Editing a Nanobody Against the Protease Prp

The target is the ribosomal processing cysteine protease Prp from Lactobacillaceae: MIKAIFFQDQNSNFSSFSITGHAESGPYGQDIVCAAVSGLSITIINGLKDIANDNPQVIIDEDNGGLMKVDKLSSQHDTQILLETFYNGIADMAESYPKNLTLKLKTQ

The starting nanobody, numbered sequentially along its chain, is: DVQLQASGGGSVQAGGSLRLSCVASQNISIFEFLGWYRQVPGSQRERVALILGRLPLYAGSVEGRFTISRDNAKNSIYLQMNNLKPEDSAVYYCRASGGEAYWGQGTQVTVSS

Folding the sequences together gives this model.
């Protein structure tokens, strides 16, 4: 079970997100949801740095079920477009594969 | 199965440099996580450096001294280690993962004072 949590501030800007449970994935092609979540996450993180010129704080813990945490997301337009795109993609996958992926949105 | 062959270790004086290489038997562009780990006997293996797509991440103890890189055309991962310290002495392992994790056999780095 992959668990995705997104955090928004009081202005509905995404400020952080976390993804857990990806370290339990099997080989590529045996868990398409895990591969899709990981591929999308890495693409978004690289885009935040390279395209939006943001400087997110990225923490990866491969132990204890696996953790990817991204903090200190700015409120700038390009960052928020990327995160909204990411959130919608995760939401679509969670709706299609509810046994494999859950999504929560929290206000900070 | 993917095989990883690590090389480039050796003995060096403190302040010196080494470059580690890791050659994969298959195309490394399919792996989401590429990294270098190290282990001292009796301790747990620790992550030294990781490439997350294009974004390098480093352990605090090596940041500013080590540089991880990849060459997809050569199916290779590198670790440039500068300003080496005795505390950097360990067996260094490369790792590639994307669904399953694959490990190199390791290469010994020994830094003498």
């Amino acid at each position: 079970m992959i668990k995705a949590i997104f955090f928004q501030d009081q202005n509905s800007n995404f400020s952080s997100f976390s993804i857990t449970g990806h370290a339990e994935s099997g080989p590529y092609g045996q868990d398409i949801v895990c591969a899709a979540v990981s591929g999308l996450s890495i693409t978004i993180i690289n885009g935040l740095k390279d395209i939006a010129n943001d400087n997110p704080q990225v923490i990866i813990d491969e132990d204890n079920g696996g953790l990817m945490k991204v903090d200190k997301l700015s409120s700038q337009h390009d960052t928020q477009i990327l995160l909204e795109t990411f959130y919608n993609g995760i939401a679509d996958m969670a709706e299609s594969y509810p046994k494999n992926l859950t999504l929560k949105l929290k206000t900070q | 199965d993917v095989q990883l062959q690590a090389s480039g270790g050796g003995s060096v004086q403190a302040g010196g440099s080494l470059r580690l290489s890791c050659v994969a038997s298959q195309n490394i562009s399919i792996f989401e996580f590429l990294g270098w780990y190290r282990q001292v006997p009796g301790s747990q293996r620790e992550r030294v450096a990781l490439i997350l797509g294009r974004l390098p991440l480093y352990a605090g103890s090596v940041e500013g001294r080590f540089t991880i890189s990849r060459d997809n055309a050569k199916n290779s991962i590198y670790l440039q280690m500068n300003n080496l310290k005795p505390e950097d002495s360990a067996v260094y392992y490369c790792r590639a993962s994307g669904g399953e994790a694959y490990w190199g056999q390791g290469t010994q780095v020994t830094v003498s004072s």

Every structure and outcome here is a computed prediction, not a laboratory measurement.

The first mutant puts tryptophan in place of Arg54 and tyrosine in place of Leu57, both in the binder's CDR2 loop. Arg54 meets the target's Asn46 and forms a salt bridge with its Asp50, while Leu57 rests on its Val58. Predicted affinity declines from that of the starting sequence, which remains the working design. No reliable binding arrangement emerges, so the missing charge and the added bulk are only possible causes.

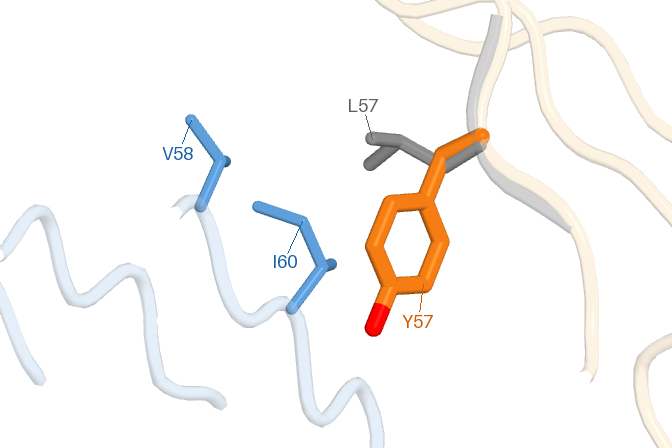
Tyrosine in place of Leu57, overlaid on the earlier pose near target Val58 and Ile60, with the old side chain gray, the new one orange and target residues blue. In every panel, a dashed line is a polar contact in that particular model; some don't hold up in repeat predictions, and the text doesn't count them.

The next mutant has lysine in place of Leu55, which lies against target Lys49, and alanine in place of Gly99, a CDR3 residue that grazes target Ser25, Gly26 and Tyr28. With both present, the binder's hold is predicted to loosen. Its placement is uncertain, though one lysine beside another could bring repulsion.

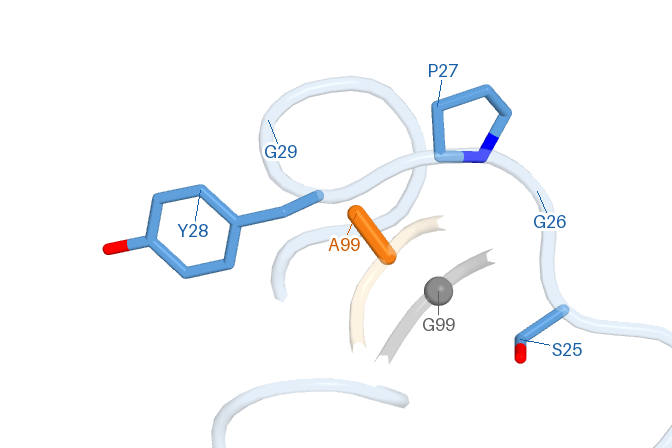
Alanine in place of Gly99, overlaid on the earlier pose beside target Ser25 through Gly29.

Asparagine in place of Leu55 comes next, with glutamate in place of Arg95, the CDR3 residue that forms a salt bridge with target Glu62. In this mutant, modelled recognition is poorer than in the working design. The new contacts are unclear, but reversing the charge would set two acidic side chains face to face.

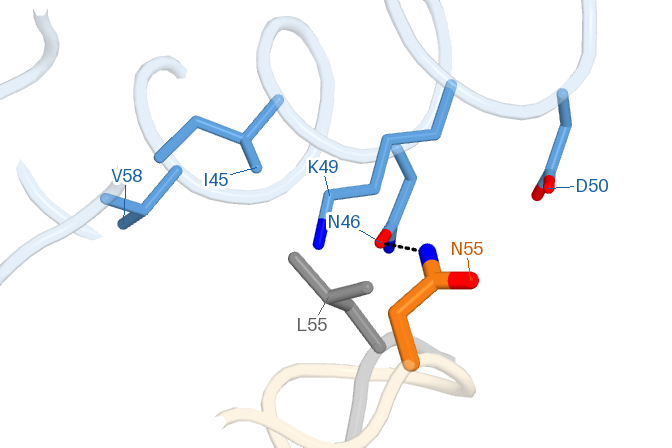
Asparagine in place of Leu55, near target Ile45, Lys49 and Val58.

Two adjacent CDR3 edits put isoleucine in place of Gly99 and asparagine in place of Glu100, which leans on target Pro27. There is reason to expect weaker binding. Without a dependable picture of the complex, neither edit can be singled out.

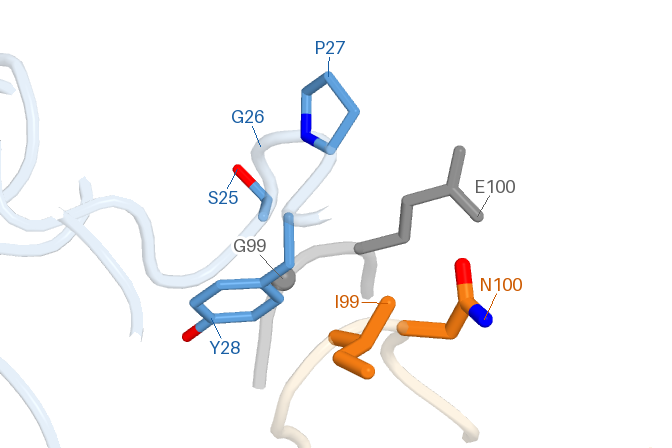
Isoleucine in place of Gly99 and asparagine in place of Glu100, beside target Ser25 through Tyr28.

Asparagine in place of Glu100 is then paired with methionine in place of Glu32, a CDR1 residue lying against Ser38 and Ile42 on a target helix. Predicted affinity falls, and the binder finds no clear position. This mutant and the previous one share the loss of Glu100, which suggests a role for that residue without isolating it.

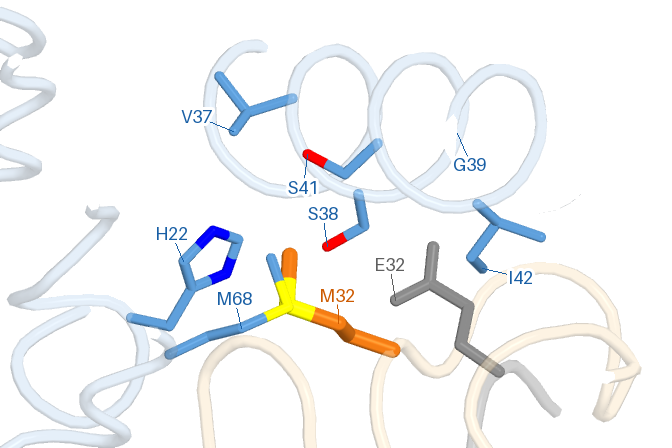
Methionine in place of Glu32, near target Ser38, Ile42 and Met68.

Another mutant carries leucine in place of Gly53, which brushes target Ile42 and Asn46, and asparagine in place of Gly99. Given these edits, the hold on the target is expected to slacken. Glycine fits tight spaces and unusual backbone angles, so either replacement might strain a loop, but the structure is too uncertain to tell.

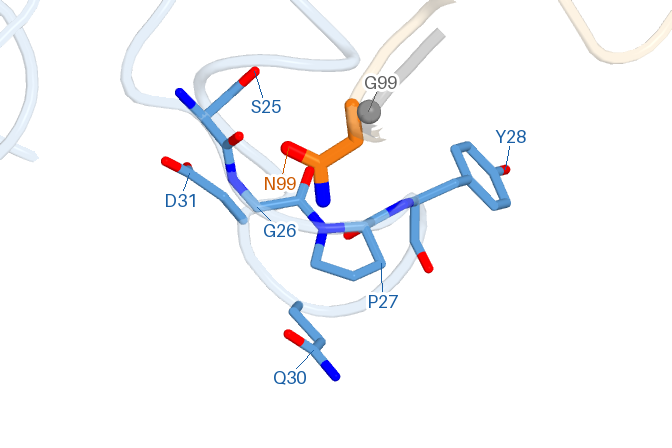
Asparagine in place of Gly99, overlaid on the earlier pose near target Ser25, Tyr28 and Asp31.

Glutamine in place of Arg54, the partner of target Asp50, is combined with aspartate in place of Gly99. Computed recognition is poorer than in the working design. No trustworthy contacts can be read, although neutral glutamine could not reproduce the arginine's salt bridge.

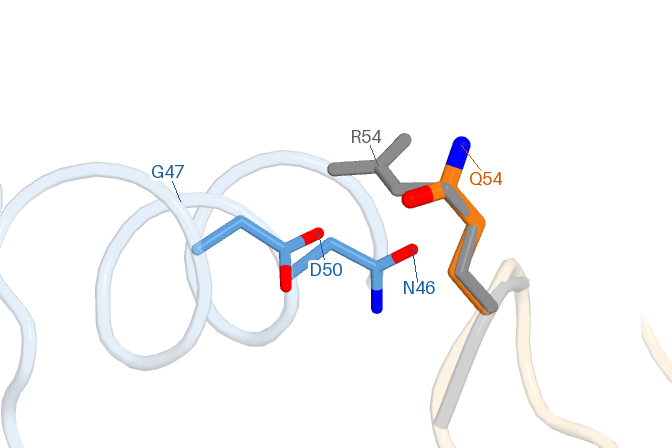
Glutamine in place of Arg54, overlaid on the earlier pose beside target Asn46, Gly47 and Asp50.

Methionine in place of Glu32, against the target helix, now accompanies isoleucine in place of Gly99, near target Gly26. Weaker binding is to be expected. The complex is poorly defined and offers no explanation.

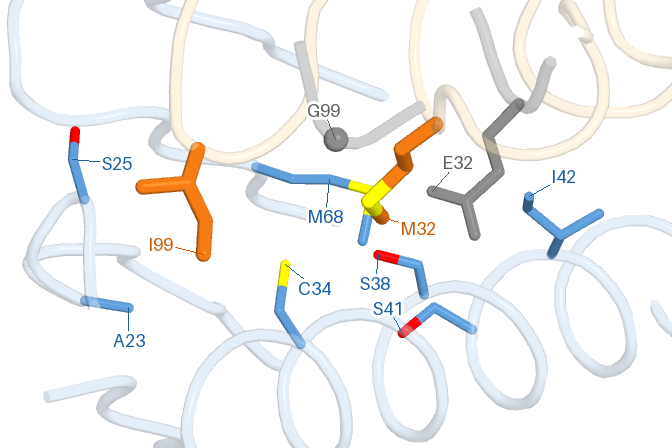
Methionine in place of Glu32 and isoleucine in place of Gly99, near target Ser25, Cys34, Ser38 and Ile42.

The next mutant puts asparagine in place of Glu32 and glycine in place of Arg54, editing the neighbors of target Ser38 and Asp50. Predicted affinity drops, so the working design is still the starting sequence. The binding geometry is unresolved, but glycine has no side chain to rest on target Asn46 or pair with Asp50, which may contribute.

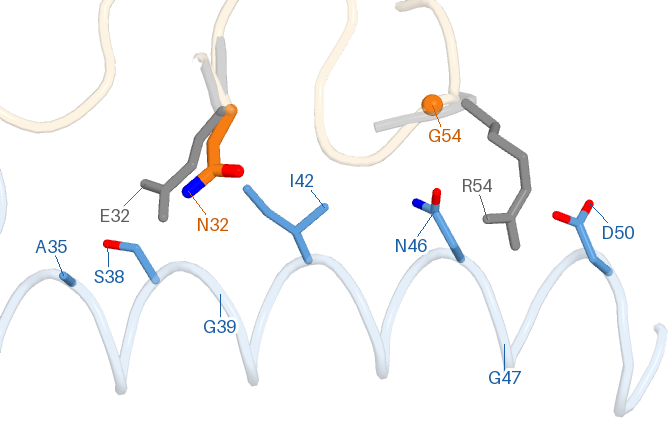
Asparagine in place of Glu32 and glycine in place of Arg54, overlaid on the earlier pose along target Ser38, Ile42, Asn46 and Asp50.

Lysine in place of Leu57 and serine in place of Glu100 alter the residues touching target Val58 and Pro27, respectively. With this pair, the binder's grip is predicted to weaken. No firm placement results, though a charged lysine is plausibly a poorer neighbor for valine than leucine is.

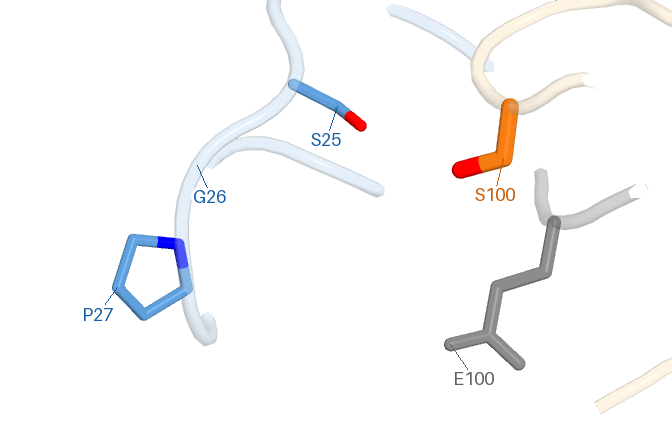
Serine in place of Glu100, beside target Ser25, Gly26 and Pro27.

A single edit puts tyrosine in place of Glu32, which touches target Ser38 and Ile42. Modelled recognition is about equal to that of the working design, and the edit is not kept. The tyrosine lies on target Gly39 and Ile42, binder Phe33 gains target His22, and binder Leu52 trades target Ile45 for Ile60. The gains and losses appear to balance.

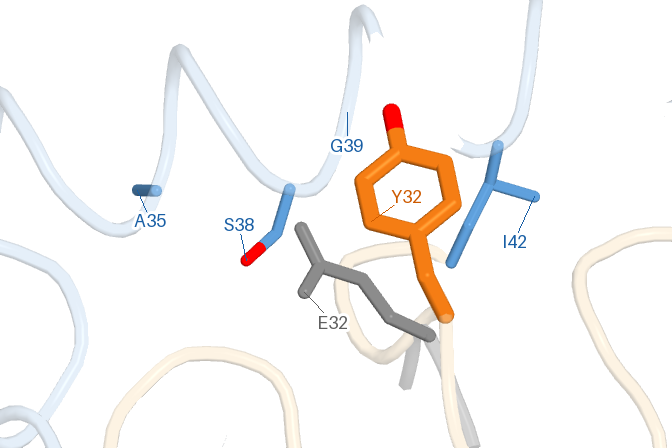
Tyrosine in place of Glu32, beside target Ala35, Ser38, Gly39 and Ile42.

Proline in place of Phe33 is tried with phenylalanine in place of Gly98. Phe33, in CDR1, sits against target Ile42 and Met68, whereas Gly98, in CDR3, has no lasting contact. There is reason to expect much stronger binding, and both edits enter the working design. Pro33 keeps the contact with Ile42, while Phe98 only skims target Tyr28. Binder Phe31 gains a backbone hydrogen bond to target Ser38 and settles against Gly39, as binder Glu32 eases away from Ser38. Binder Leu52 shifts from target Ile45 to Ile60. The small, rigid proline may shape CDR1 to fit the helix, but its effect cannot be separated from that of Phe98.

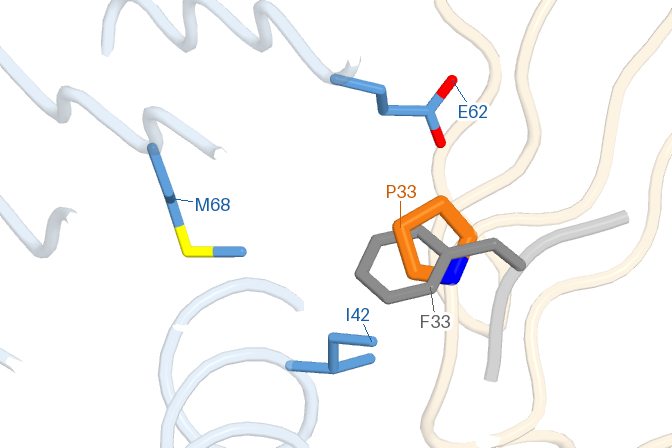
Proline in place of Phe33, near target Ile42, Glu62 and Met68.

On this new background, leucine goes in place of Arg54, the partner of target Asn46 and Asp50, and tryptophan in place of Phe98, near target Tyr28. Predicted affinity declines, and the mutant is set aside. Trp98 reaches target His22, Ile60 and Met68, but Leu54 retains only the backbone hydrogen bond to Asn46. Binder Phe31 loses its bond to target Ser38, and binder Arg95 switches from target Glu62 to Asp63. Every mutant lacking Arg54 has fared worse, suggesting that its salt bridge matters, although each also carries a second edit.

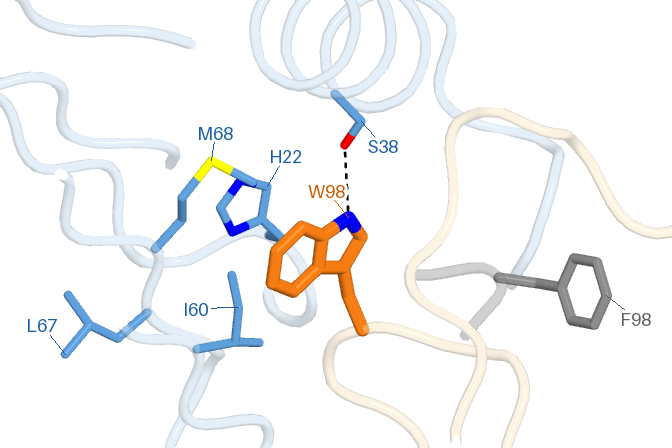
Tryptophan in place of Phe98, with the earlier binder overlaid on the new pose, near target His22, Ile60 and Met68.

Tyrosine in place of Glu32 returns, together with glycine in place of Ala101 in CDR3. Glu32 now only grazes target Ser38 and Ile42, and Ala101 makes no consistent contact. With these edits, the hold is predicted to tighten, and both are carried forward. Tyr32 lies against target Tyr28, Ala35 and Ser38 and hydrogen bonds to the backbone of Ala35. Gly101 stays out of regular contact, while binder Ser97 gains a hydrogen bond to target Glu62. Tyrosine offers both a broad ring and a polar tip, yet it made little difference earlier. The edited loops may now position it better, or Gly101 may help by making CDR3 more flexible.

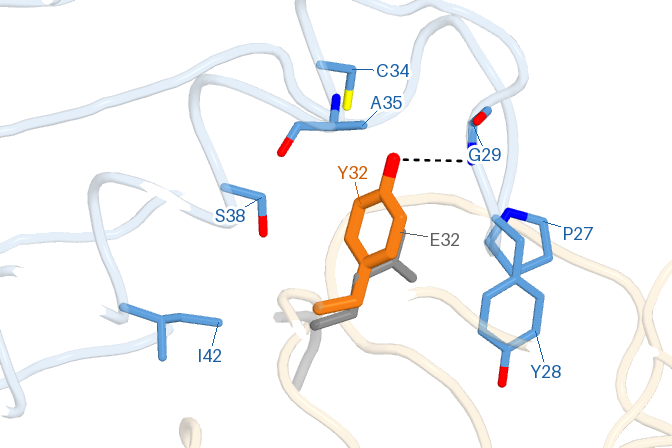
Tyrosine in place of Glu32, near target Tyr28, Cys34, Ala35 and Ser38.

Isoleucine in place of Gly99, which now lightly touches target His22, is tested alone. Computed recognition improves, and this mutant becomes the working design. Ile99 has no stable contact of its own, but binder Tyr32 gains target Cys34 and binder Phe98 gains target Leu67, while binder Leu57 leaves target Val58. The benefit is probably indirect, through the shape of CDR3. The same edit appeared in two poorer mutants of the starting sequence, so its value may depend on the residues around it.

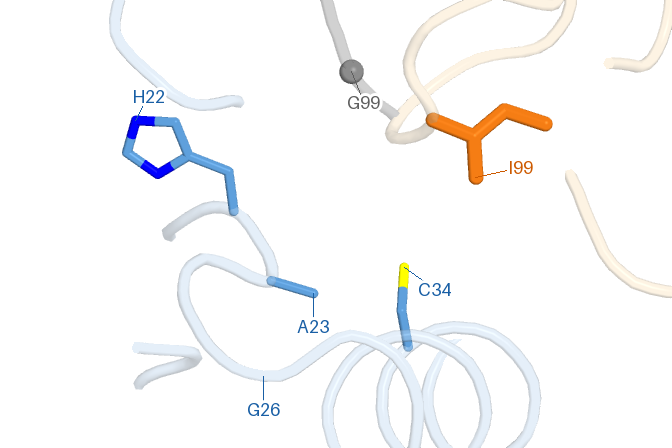
Isoleucine in place of Gly99, with target His22, Ala23, Gly26 and Cys34.

Leucine in place of Pro33, which rests on target Ile42, is paired with tyrosine in place of Ile99, which has no regular partner. Much weaker binding is expected, and neither edit is kept. Tyr99 reaches target Glu24, Asp31 and Cys34, hydrogen bonding to Asp31, but Leu33 only brushes target Ile42 and Ile60. Binder Phe31 loses a hydrogen bond between its backbone and that of target Gly39, and binder Tyr32 loses its packing against target Cys34 and Ala35. Either edit might unseat CDR1, a cost that the new CDR3 contacts apparently cannot repay.

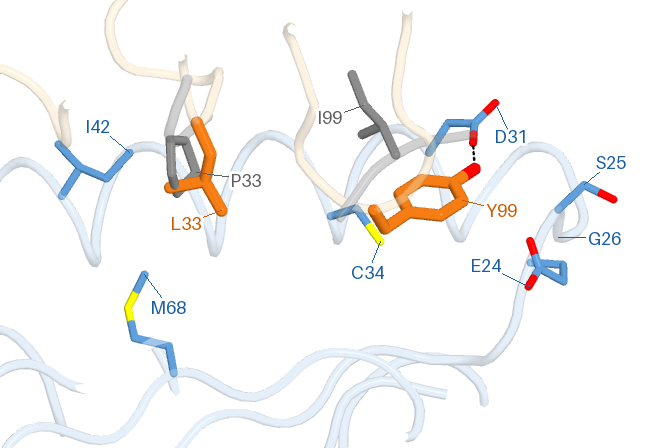
Tyrosine in place of Ile99 and leucine in place of Pro33, near target Glu24, Asp31, Cys34 and Ile42.

Aspartate in place of Leu55 changes a residue that now makes only glancing contact with target Ile45, Asn46, Lys49 and Val58. Predicted affinity falls sharply, and the working design stands. Asp55 merely grazes Lys49, forming no salt bridge. Binder Leu52 gains target Val58 but loses its backbone hydrogen bond to Asn46, and target Glu62 loses its salt bridge with binder Arg47 and its packing with binder Ser97. A charge beside this partly hydrophobic patch may displace the binder enough to disturb distant contacts.

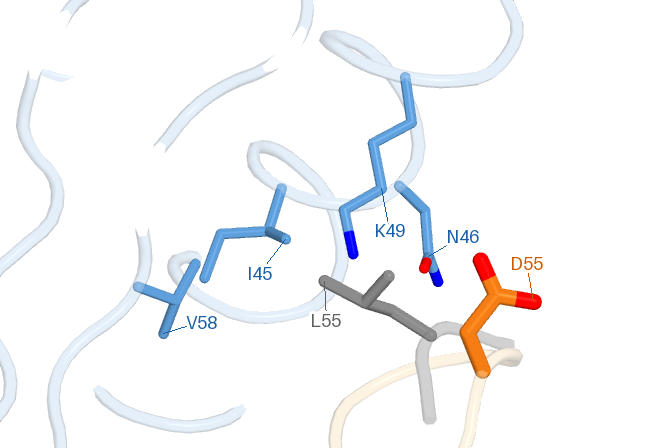
Aspartate in place of Leu55, near target Ile45, Asn46, Lys49 and Val58.

The best design overall carries Tyr32, Pro33, Phe98, Ile99 and Gly101. It is predicted to bind far better than the starting nanobody, with moderate confidence in the modelled interface.

Its sequence is: DVQLQASGGGSVQAGGSLRLSCVASQNISIFYPLGWYRQVPGSQRERVALILGRLPLYAGSVEGRFTISRDNAKNSIYLQMNNLKPEDSAVYYCRASFIEGYWGQGTQVTVSS

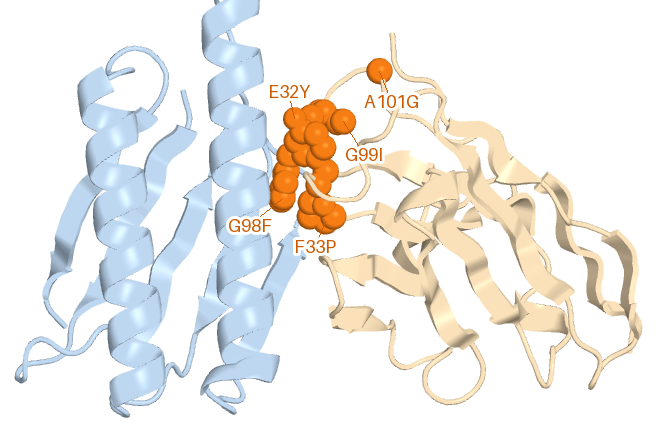
The whole final complex, with the target pale blue, the binder pale orange and the side chains that differ from the start as orange spheres.

The predictions favor a binder that fits along the target's helical surface from Cys34 to Asp50 and also covers the neighboring strands. In CDR1, this means a tyrosine at 32 against target Cys34, Ala35 and Ser38, a compact proline at 33 on target Ile42, and backbone hydrogen bonds from Phe31 to target Ser38 and Gly39. In CDR2, it means leucines at 50 and 52 against target Ile60, with Leu52 also reaching Ile42, and a positively charged arginine at 54 for target Asn46 and Asp50. In CDR3, an aromatic Phe98 covers target Ile60, Gly66, Leu67 and Met68, with Ile99 apparently helping indirectly. Target Glu62 takes polar partners, supplied by Ser97 and the binder's framework residues Tyr37 and Arg47, although no edit tests these three.

The predictions most clearly disfavor aspartate at binder position 55, where leucine is preferred despite its light contacts. Paired edits also caution against replacing Arg54 or Pro33, and against adding CDR3 contacts at the expense of the fit between CDR1 and the target helix.